The target is a DUF5666 domain-containing protein from Flavobacteriaceae.

Target sequence: MKLLATISSFIFLFANTCNSPEGQSNQLQLTGTLEATGITSYQYGSHTLTTEDTFYALRSEKIDLSKFEGKTVSVEGEKVEGYPVDGGPDYIEVNNIKEKE

Starting nanobody, numbered sequentially along the chain: QVQLVESGGGVVQAGGSLRLSCAASGSGFKTLQWAWYRQAPGNVRRLVAAIMVKNSRTNYEDSVRGRFTISRDNAENTVSLQMNSLKPEDTAIYYCNVRAVNKLRIRLVESWGQGTQVTVSS

The predicted pose of the binder on its target:
Amino acid sequence: MKLLATISSFIFLFANTCNSPEGQSNQLQLTGTLEATGITSYQYGSHTLTTEDTFYALRSEKIDLSKFEGKTVSVEGEKVEGYPVDGGPDYIEVNNIKEKE
Amino acid sequence: QVQLVESGGGVVQAGGSLRLSCAASGSGFKTLQWAWYRQAPGNVRRLVAAIMVKNSRTNYEDSVRGRFTISRDNAENTVSLQMNSLKPEDTAIYYCNVRAVNKLRIRLVESWGQGTQVTVSS
């Protein structure tokens, strides 16, 4: 005679968060005073962001940073790989910027 | 304004060592980066080494990497350059450089020392 045991196996699949493969480790949010880069020993960056404890070289393919010269700003961006060189600062590609009051 | 005074230059035989020092004076500023530059006769001033104050990250010209060491002392507001295994091509005037922030205006400022001669004889 048949013995059918129905085993209801609840497999609890933990949803693993799908990690983005993009280089998110270099994403930065920075606040400081934006100025045009003057003559420097390093040869990169259109602008400088100065904070209370460091400074950065900036560029942006998307945003005209000259509109923010002399202002305190919040920037979002990514480190440009292969920098710093020539004794310069970290180099940031800016993809978002706003003036802070 | 930040004032810089270098010391420690001189004449040394190839293979020898020297230690350069630079002291900053002034008020109302916080140092952000120290650097040493050098200028050989007939050449432009070029970076030798730099150190960021916040994280102590260093950067070196390729020709000095492994031979020269930049270091700083926060308590004395100084930077040093230990130069080992010196070569005749290291002969130059060495300049201290600092980049600092003015605490009141949060503006980047730069200052240079007057330079100290290093001569490496073969």

Every structure and binding effect described here is computed, not measured.

## Step 1: K30L, R107S

Q: Binder Lys30 grazes target Glu52 and Asp53, while binder Arg107 rests against target Thr33 and forms a salt bridge with Glu35. What do K30L and R107S do?

A: They come out behind in the prediction, so the starting design remains the template, the best design so far. Ser107 only brushes target Glu35 and Thr50, and binder Leu108 loses its packing against Thr50. The missing salt bridge is a likely cause, though K30L may contribute.

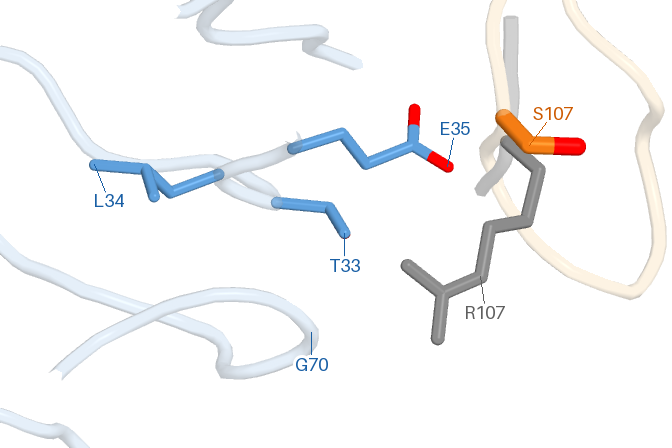
R107S near target Thr33 and Glu35, with the old side chain gray, the new one orange and target residues blue. Dashes in these pictures mark polar contacts in a single prediction; the discussion ignores those that don't recur across predictions.

## Step 2: L32W, R57G

Q: Binder Leu32, in CDR1, lies against target Asp53, Thr54 and Phe55. In CDR2, Arg57 touches target Pro84 and pairs with Asp90. How do L32W and R57G fare?

A: They are predicted to be very harmful and are dropped. No reliable binding pose emerges. Tryptophan may be too bulky, and glycine cannot form the salt bridge, but these effects cannot be separated.

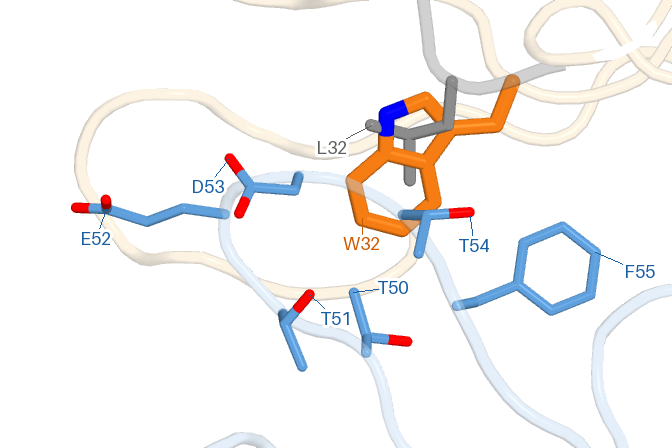
L32W beside target Asp53, Thr54 and Phe55.

## Step 3: I106R

Q: Binder Ile106, in CDR3, touches target Thr51 and hydrogen-bonds through its backbone to Thr33. What follows from I106R?

A: It is predicted to be harmless but no help, so the template stays. Arg106 merely grazes target Thr33, which suggests the old contacts are dispensable here.

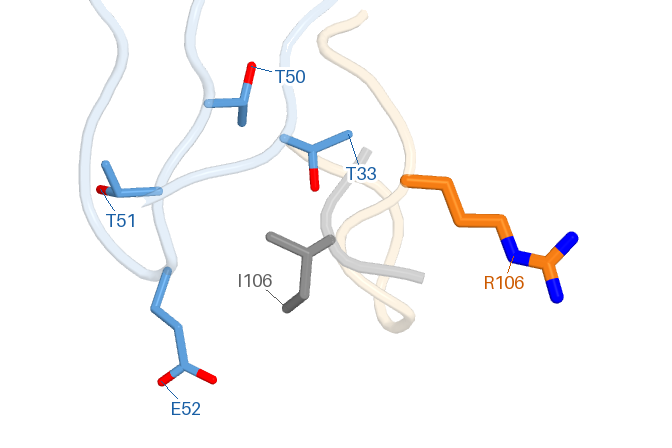
I106R near target Thr33, Thr51 and Glu52.

## Step 4: K30F, L32N

Q: Binder Lys30 skims target Glu52 and Asp53, and binder Leu32 covers target Asp53 through Phe55. What about K30F with L32N?

A: This pair comes out far behind in the prediction. Phe30 stays peripheral, and Asn32 keeps only target Phe55. The pose shifts, separating binder Tyr37 from target Ser41 and binder Leu47 from target Asp86. Polar asparagine probably replaces leucine's packing poorly.

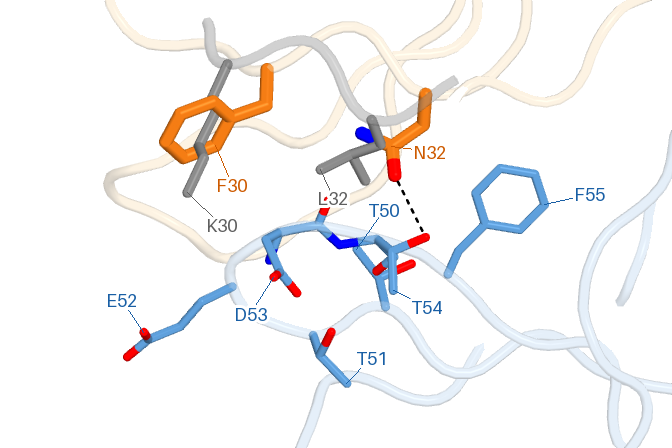
L32N and K30F beside target Glu52 through Phe55.

## Step 5: L32Y

Q: What does L32Y alone do, where the binder's leucine meets target Asp53, Thr54 and Phe55?

A: The substitution is predicted to be very harmful, and the binder can no longer be placed with confidence. The site probably cannot accommodate tyrosine's long, hydroxyl-tipped ring.

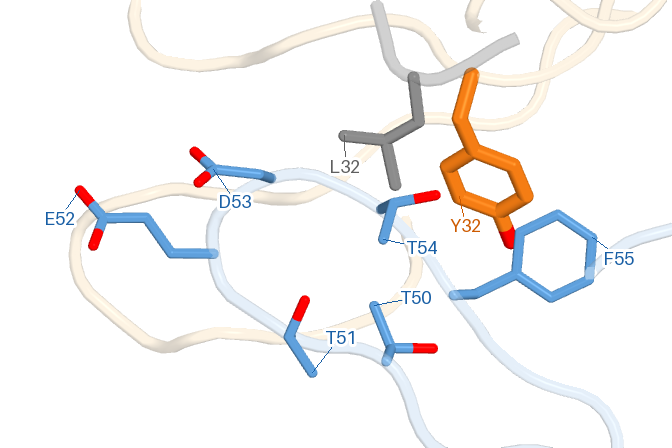
L32Y next to target Asp53, Thr54 and Phe55.

## Step 6: L32G, R107Y, L108N

Q: Binder Leu32 and Leu108 both touch target Phe55, Leu108 also meets target Thr50, and binder Arg107 pairs with target Glu35. What happens with L32G, R107Y and L108N?

A: The variant falls far behind in the prediction, with no dependable pose. Removing both leucines and the charge plausibly strips away too much, but no single substitution can be blamed.

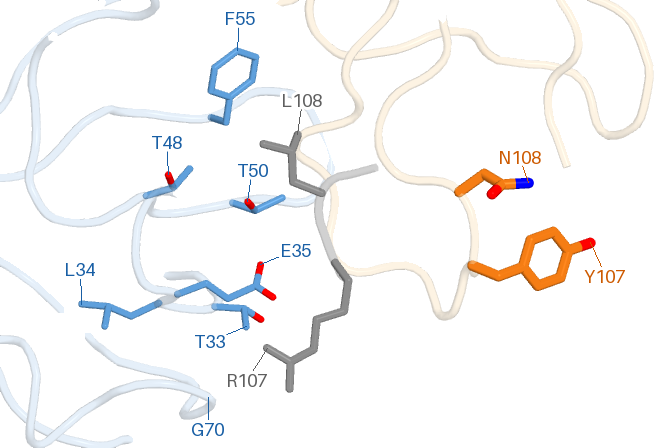
L108N and R107Y, laid onto the template's pose, near target Glu35, Thr50 and Phe55.

## Step 7: R99S, I106K

Q: Binder Arg99 leans on target Phe55, and binder Ile106 contacts target Thr33 and Thr51. Do R99S and I106K change anything?

A: They come out about level in the prediction and are not kept. Ser99 still touches target Phe55. Lys106 retains the backbone bond and gains a salt bridge to target Glu52, while binder Leu108 adds a backbone bond to target Glu35. Extra contacts need not mean a better design.

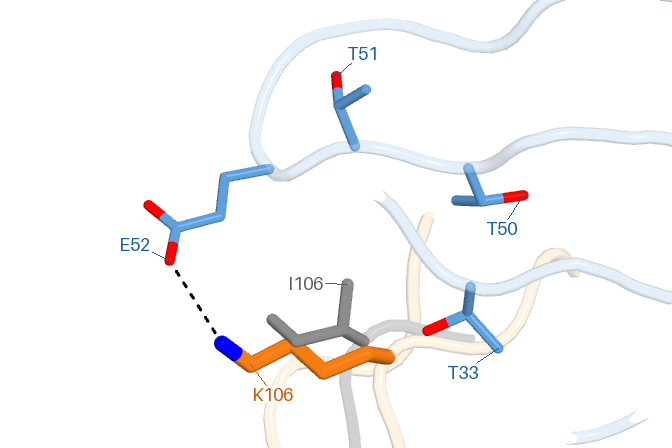
I106K near target Thr33 and Glu52.

## Step 8: L32F, N59S, I106V

Q: Binder Leu32 sits on target Asp53 through Phe55, binder Asn59 skims target Val85 through Gly87, and binder Ile106 bonds to target Thr33. How do L32F, N59S and I106V compare?

A: Together they are predicted to be harmful. Phe32 additionally reaches target Thr50 and Glu52, but binder Leu108 loses Thr50. Val106 lacks the backbone bond, and Ser59 just brushes target Gly87. The larger ring may displace neighbouring CDR3 residues.

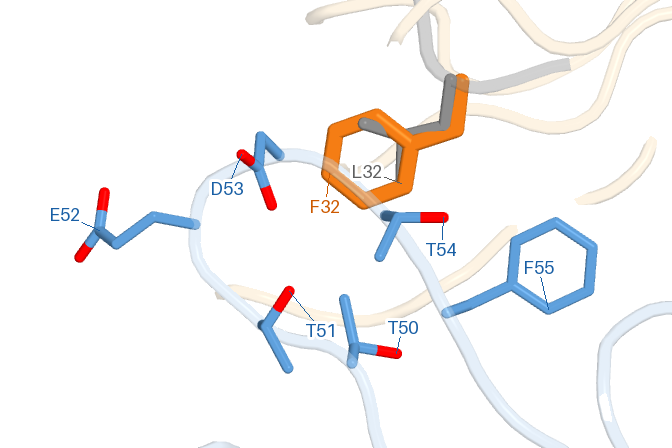
L32F beside target Thr50 through Phe55.

## Step 9: K103L

Q: Binder Lys103, in CDR3, makes no lasting contact with the target. What does K103L do?

A: It comes out ahead in the prediction and joins the template. Leu103 has no lasting contact either, but binder Val101 now rests against target Glu52. The effect may be indirect, through the loop's shape.

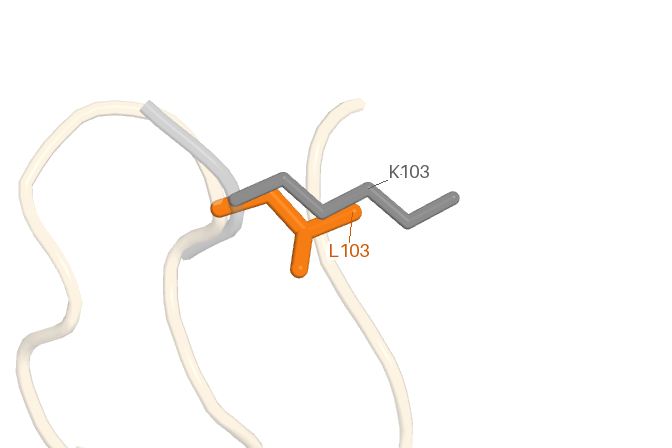
K103L, with no target residue close enough to draw.

## Step 10: S56G, R99P, L104I

Q: Binder Ser56 and Leu104 have no stable target partners, while Arg99 touches target Phe55. What comes of S56G, R99P and L104I?

A: The set is predicted to be harmful and is discarded. Pro99 still meets Phe55 and the others remain unengaged, so contacts do not explain the result. Proline might strain the base of CDR3.

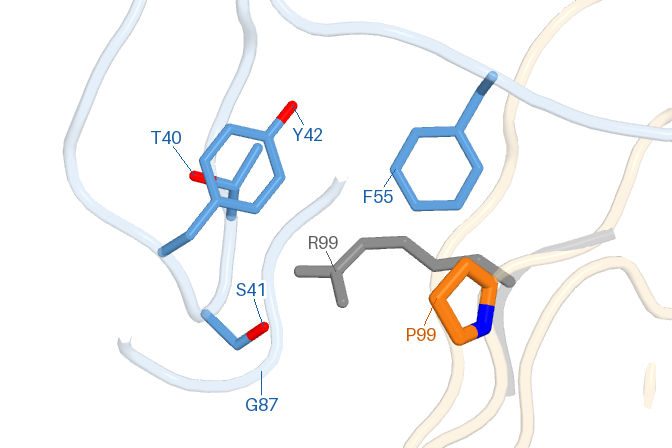
R99P near target Ser41, Tyr42 and Phe55.

## Step 11: Q33R, R99Q, R105D

Q: Binder Gln33 hydrogen-bonds to the backbone of target Gly87 and, like binder Arg99, touches target Phe55. Binder Arg105 grazes target Thr33. Where do Q33R, R99Q and R105D lead?

A: They are predicted to be helpful, and all enter the template. The old contacts persist, and Arg33 adds a hydrogen bond to target Ser41. Binder Ala50 now meets target Gly87, and binder Arg57 bonds to the backbone of target Gly88. Arginine's reach may link the two target loops, though its contribution is not isolated.

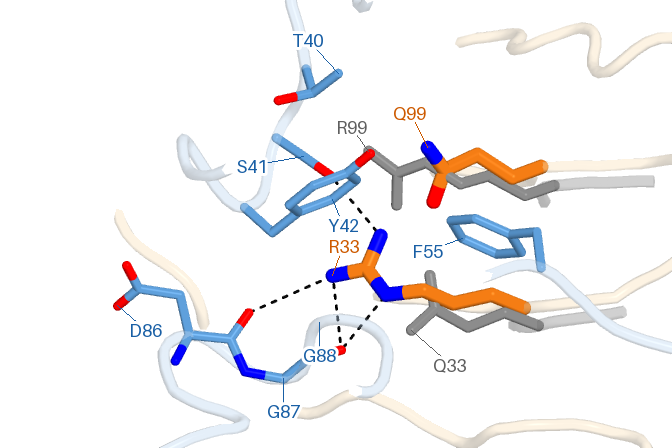
Q33R and R99Q near target Ser41, Phe55 and Gly87.

## Step 12: Q99M, N102R

Q: Binder Gln99 lies against target Phe55, and binder Asn102 has no regular partner. What is the effect of Q99M with N102R?

A: The pair comes out ahead in the prediction and is carried forward. Met99 stays on Phe55, Arg102 remains unengaged, and binder Glu110 gains hydrogen bonds to the side chain and backbone of target Ser41. Flexible, nonpolar methionine may suit the aromatic ring, although N102R could also matter.

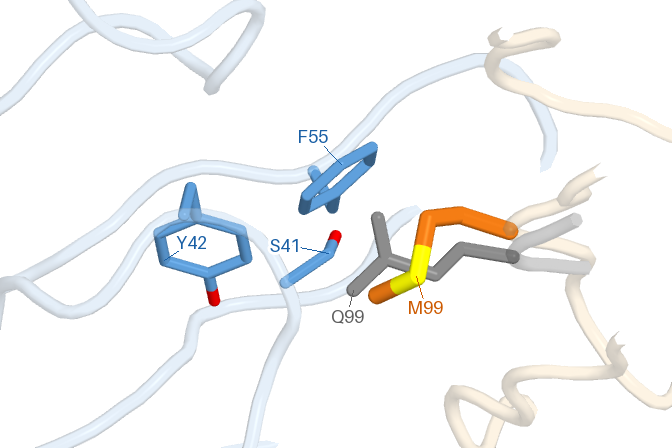
Q99M beside target Ser41, Tyr42 and Phe55.

## Step 13: R33T, V101R, E110M

Q: Binder Arg33 spans target Ser41, Phe55 and Gly87, binder Val101 touches target Thr50 and Glu52, and binder Glu110 bonds to Ser41. How do R33T, V101R and E110M fare?

A: They are predicted to be very harmful, leaving no trustworthy pose, and the template stands. Threonine is probably too short and methionine too nonpolar to keep those hydrogen bonds, while arginine may crowd valine's place.

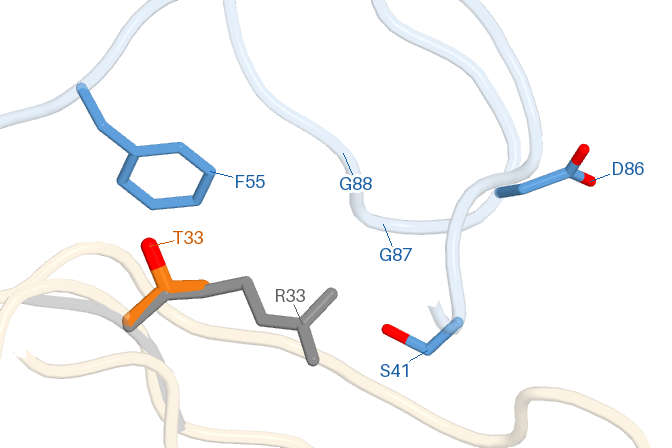
R33T, laid onto the template's pose, near target Ser41, Phe55 and Gly87.

## Step 14: K30R, I106P, E110T

Q: Binder Lys30 now rests on target Asp53. Binder Ile106 bonds to target Thr33 and covers Thr50 through Glu52, and binder Glu110 holds target Ser41. What about K30R, I106P and E110T?

A: This variant comes out behind in the prediction. Arg30 bonds to the backbone of target Glu52 and Pro106 keeps the Thr33 bond, but the isoleucine's packing disappears. Thr110 loses Ser41, and binder Val101 loses Glu52. These losses likely outweigh the new bond.

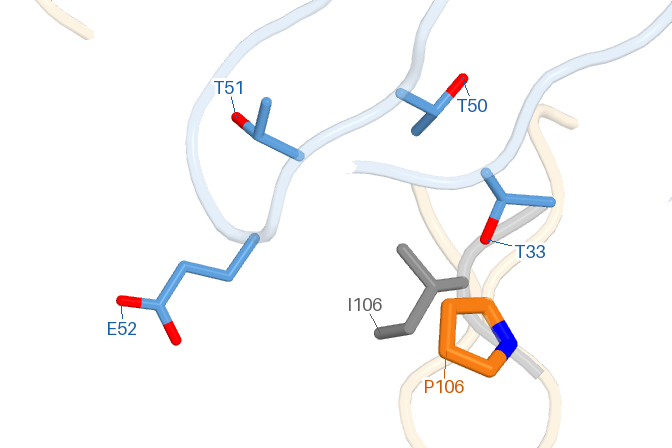
I106P near target Thr33 and Thr50 through Glu52.

## Step 15: N59T, I106D, E110D

Q: Binder Asn59, Ile106 and Glu110 hydrogen-bond to target Gly87, Thr33 and Ser41, respectively. What do N59T, I106D and E110D bring?

A: The combination is predicted to be harmful. Thr59 touches Gly87 without bonding, Asp106 only skims the target, and the shorter Asp110 bonds only to Ser41's backbone. Binder Met99 gains target Tyr42, but binder Val101 and Leu108 lose some packing. Target Glu35 and Glu52 may repel Asp106.

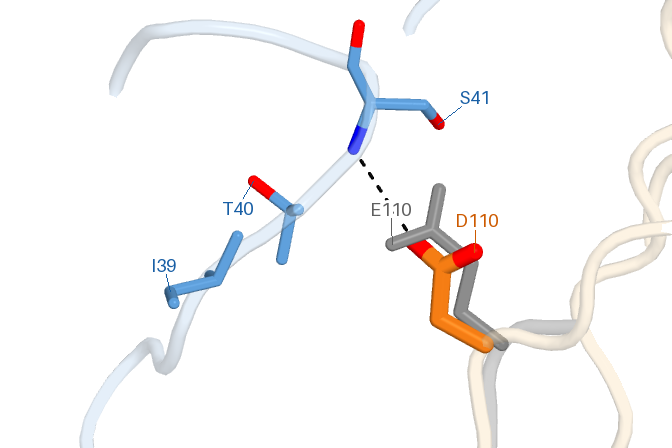
E110D near target Ile39, Thr40 and Ser41.

## Step 16: R107P

Q: Binder Arg107 lies against target Glu35 and forms a salt bridge with it. What does R107P do alone?

A: It comes out behind in the prediction. Pro107 still touches Glu35 but cannot pair with its charge. Binder Ile106 loses its hold on target Thr33 and Thr50, and binder Val101 on target Glu52. Arginine probably supports both the charge pairing and the loop's shape.

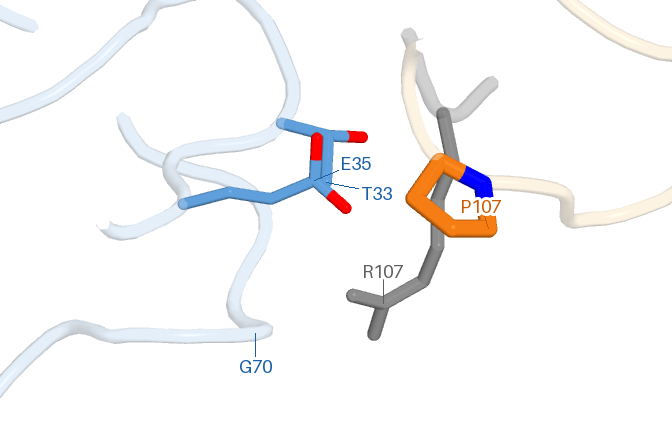
R107P near target Thr33, Glu35 and Gly70.

## What the target wants

The best design is the template from step 12, which carries Q33R, R99M, N102R, K103L and R105D. It comes out far ahead of the start in the prediction, with a confidently modelled interface.

Final sequence: QVQLVESGGGVVQAGGSLRLSCAASGSGFKTLRWAWYRQAPGNVRRLVAAIMVKNSRTNYEDSVRGRFTISRDNAENTVSLQMNSLKPEDTAIYYCNVMAVRLLDIRLVESWGQGTQVTVSS

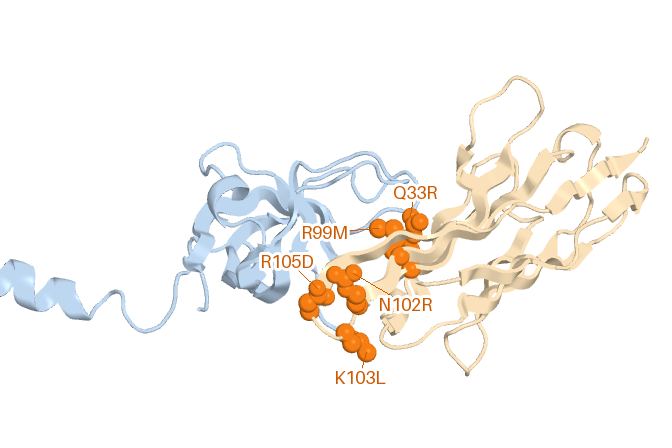
The final complex, with the target pale blue, the binder pale orange and side chains that differ from the start as orange spheres.

Around target Phe55 and Thr50, the predictions favor medium-sized nonpolar side chains: binder Leu32, Met99, Val101 and Leu108. Position 32 looks especially demanding, since every variant with an aromatic residue, asparagine or glycine there falls behind, although only tyrosine is tested alone.

At the target's loops, they favor hydrogen-bonding side chains with enough reach. Binder Arg33, Tyr37 and Glu110 meet target Ser41, while binder Arg33, Asn59 and Arg57 engage the backbone of target Gly87 or Gly88. Positive charges at binder Arg107, Lys54 and Arg57 answer target Glu35, Asp53 and Asp90. Binder position 106 tolerates arginine or lysine in the starting design, and Leu103 is favored without any steady contact.

The predictions argue against replacing binder Leu32 or removing the charge at 107. More tentatively, because these substitutions come in groups, they disfavor a short residue at 33 or 110, aspartate at 106, and proline at 99 or 106.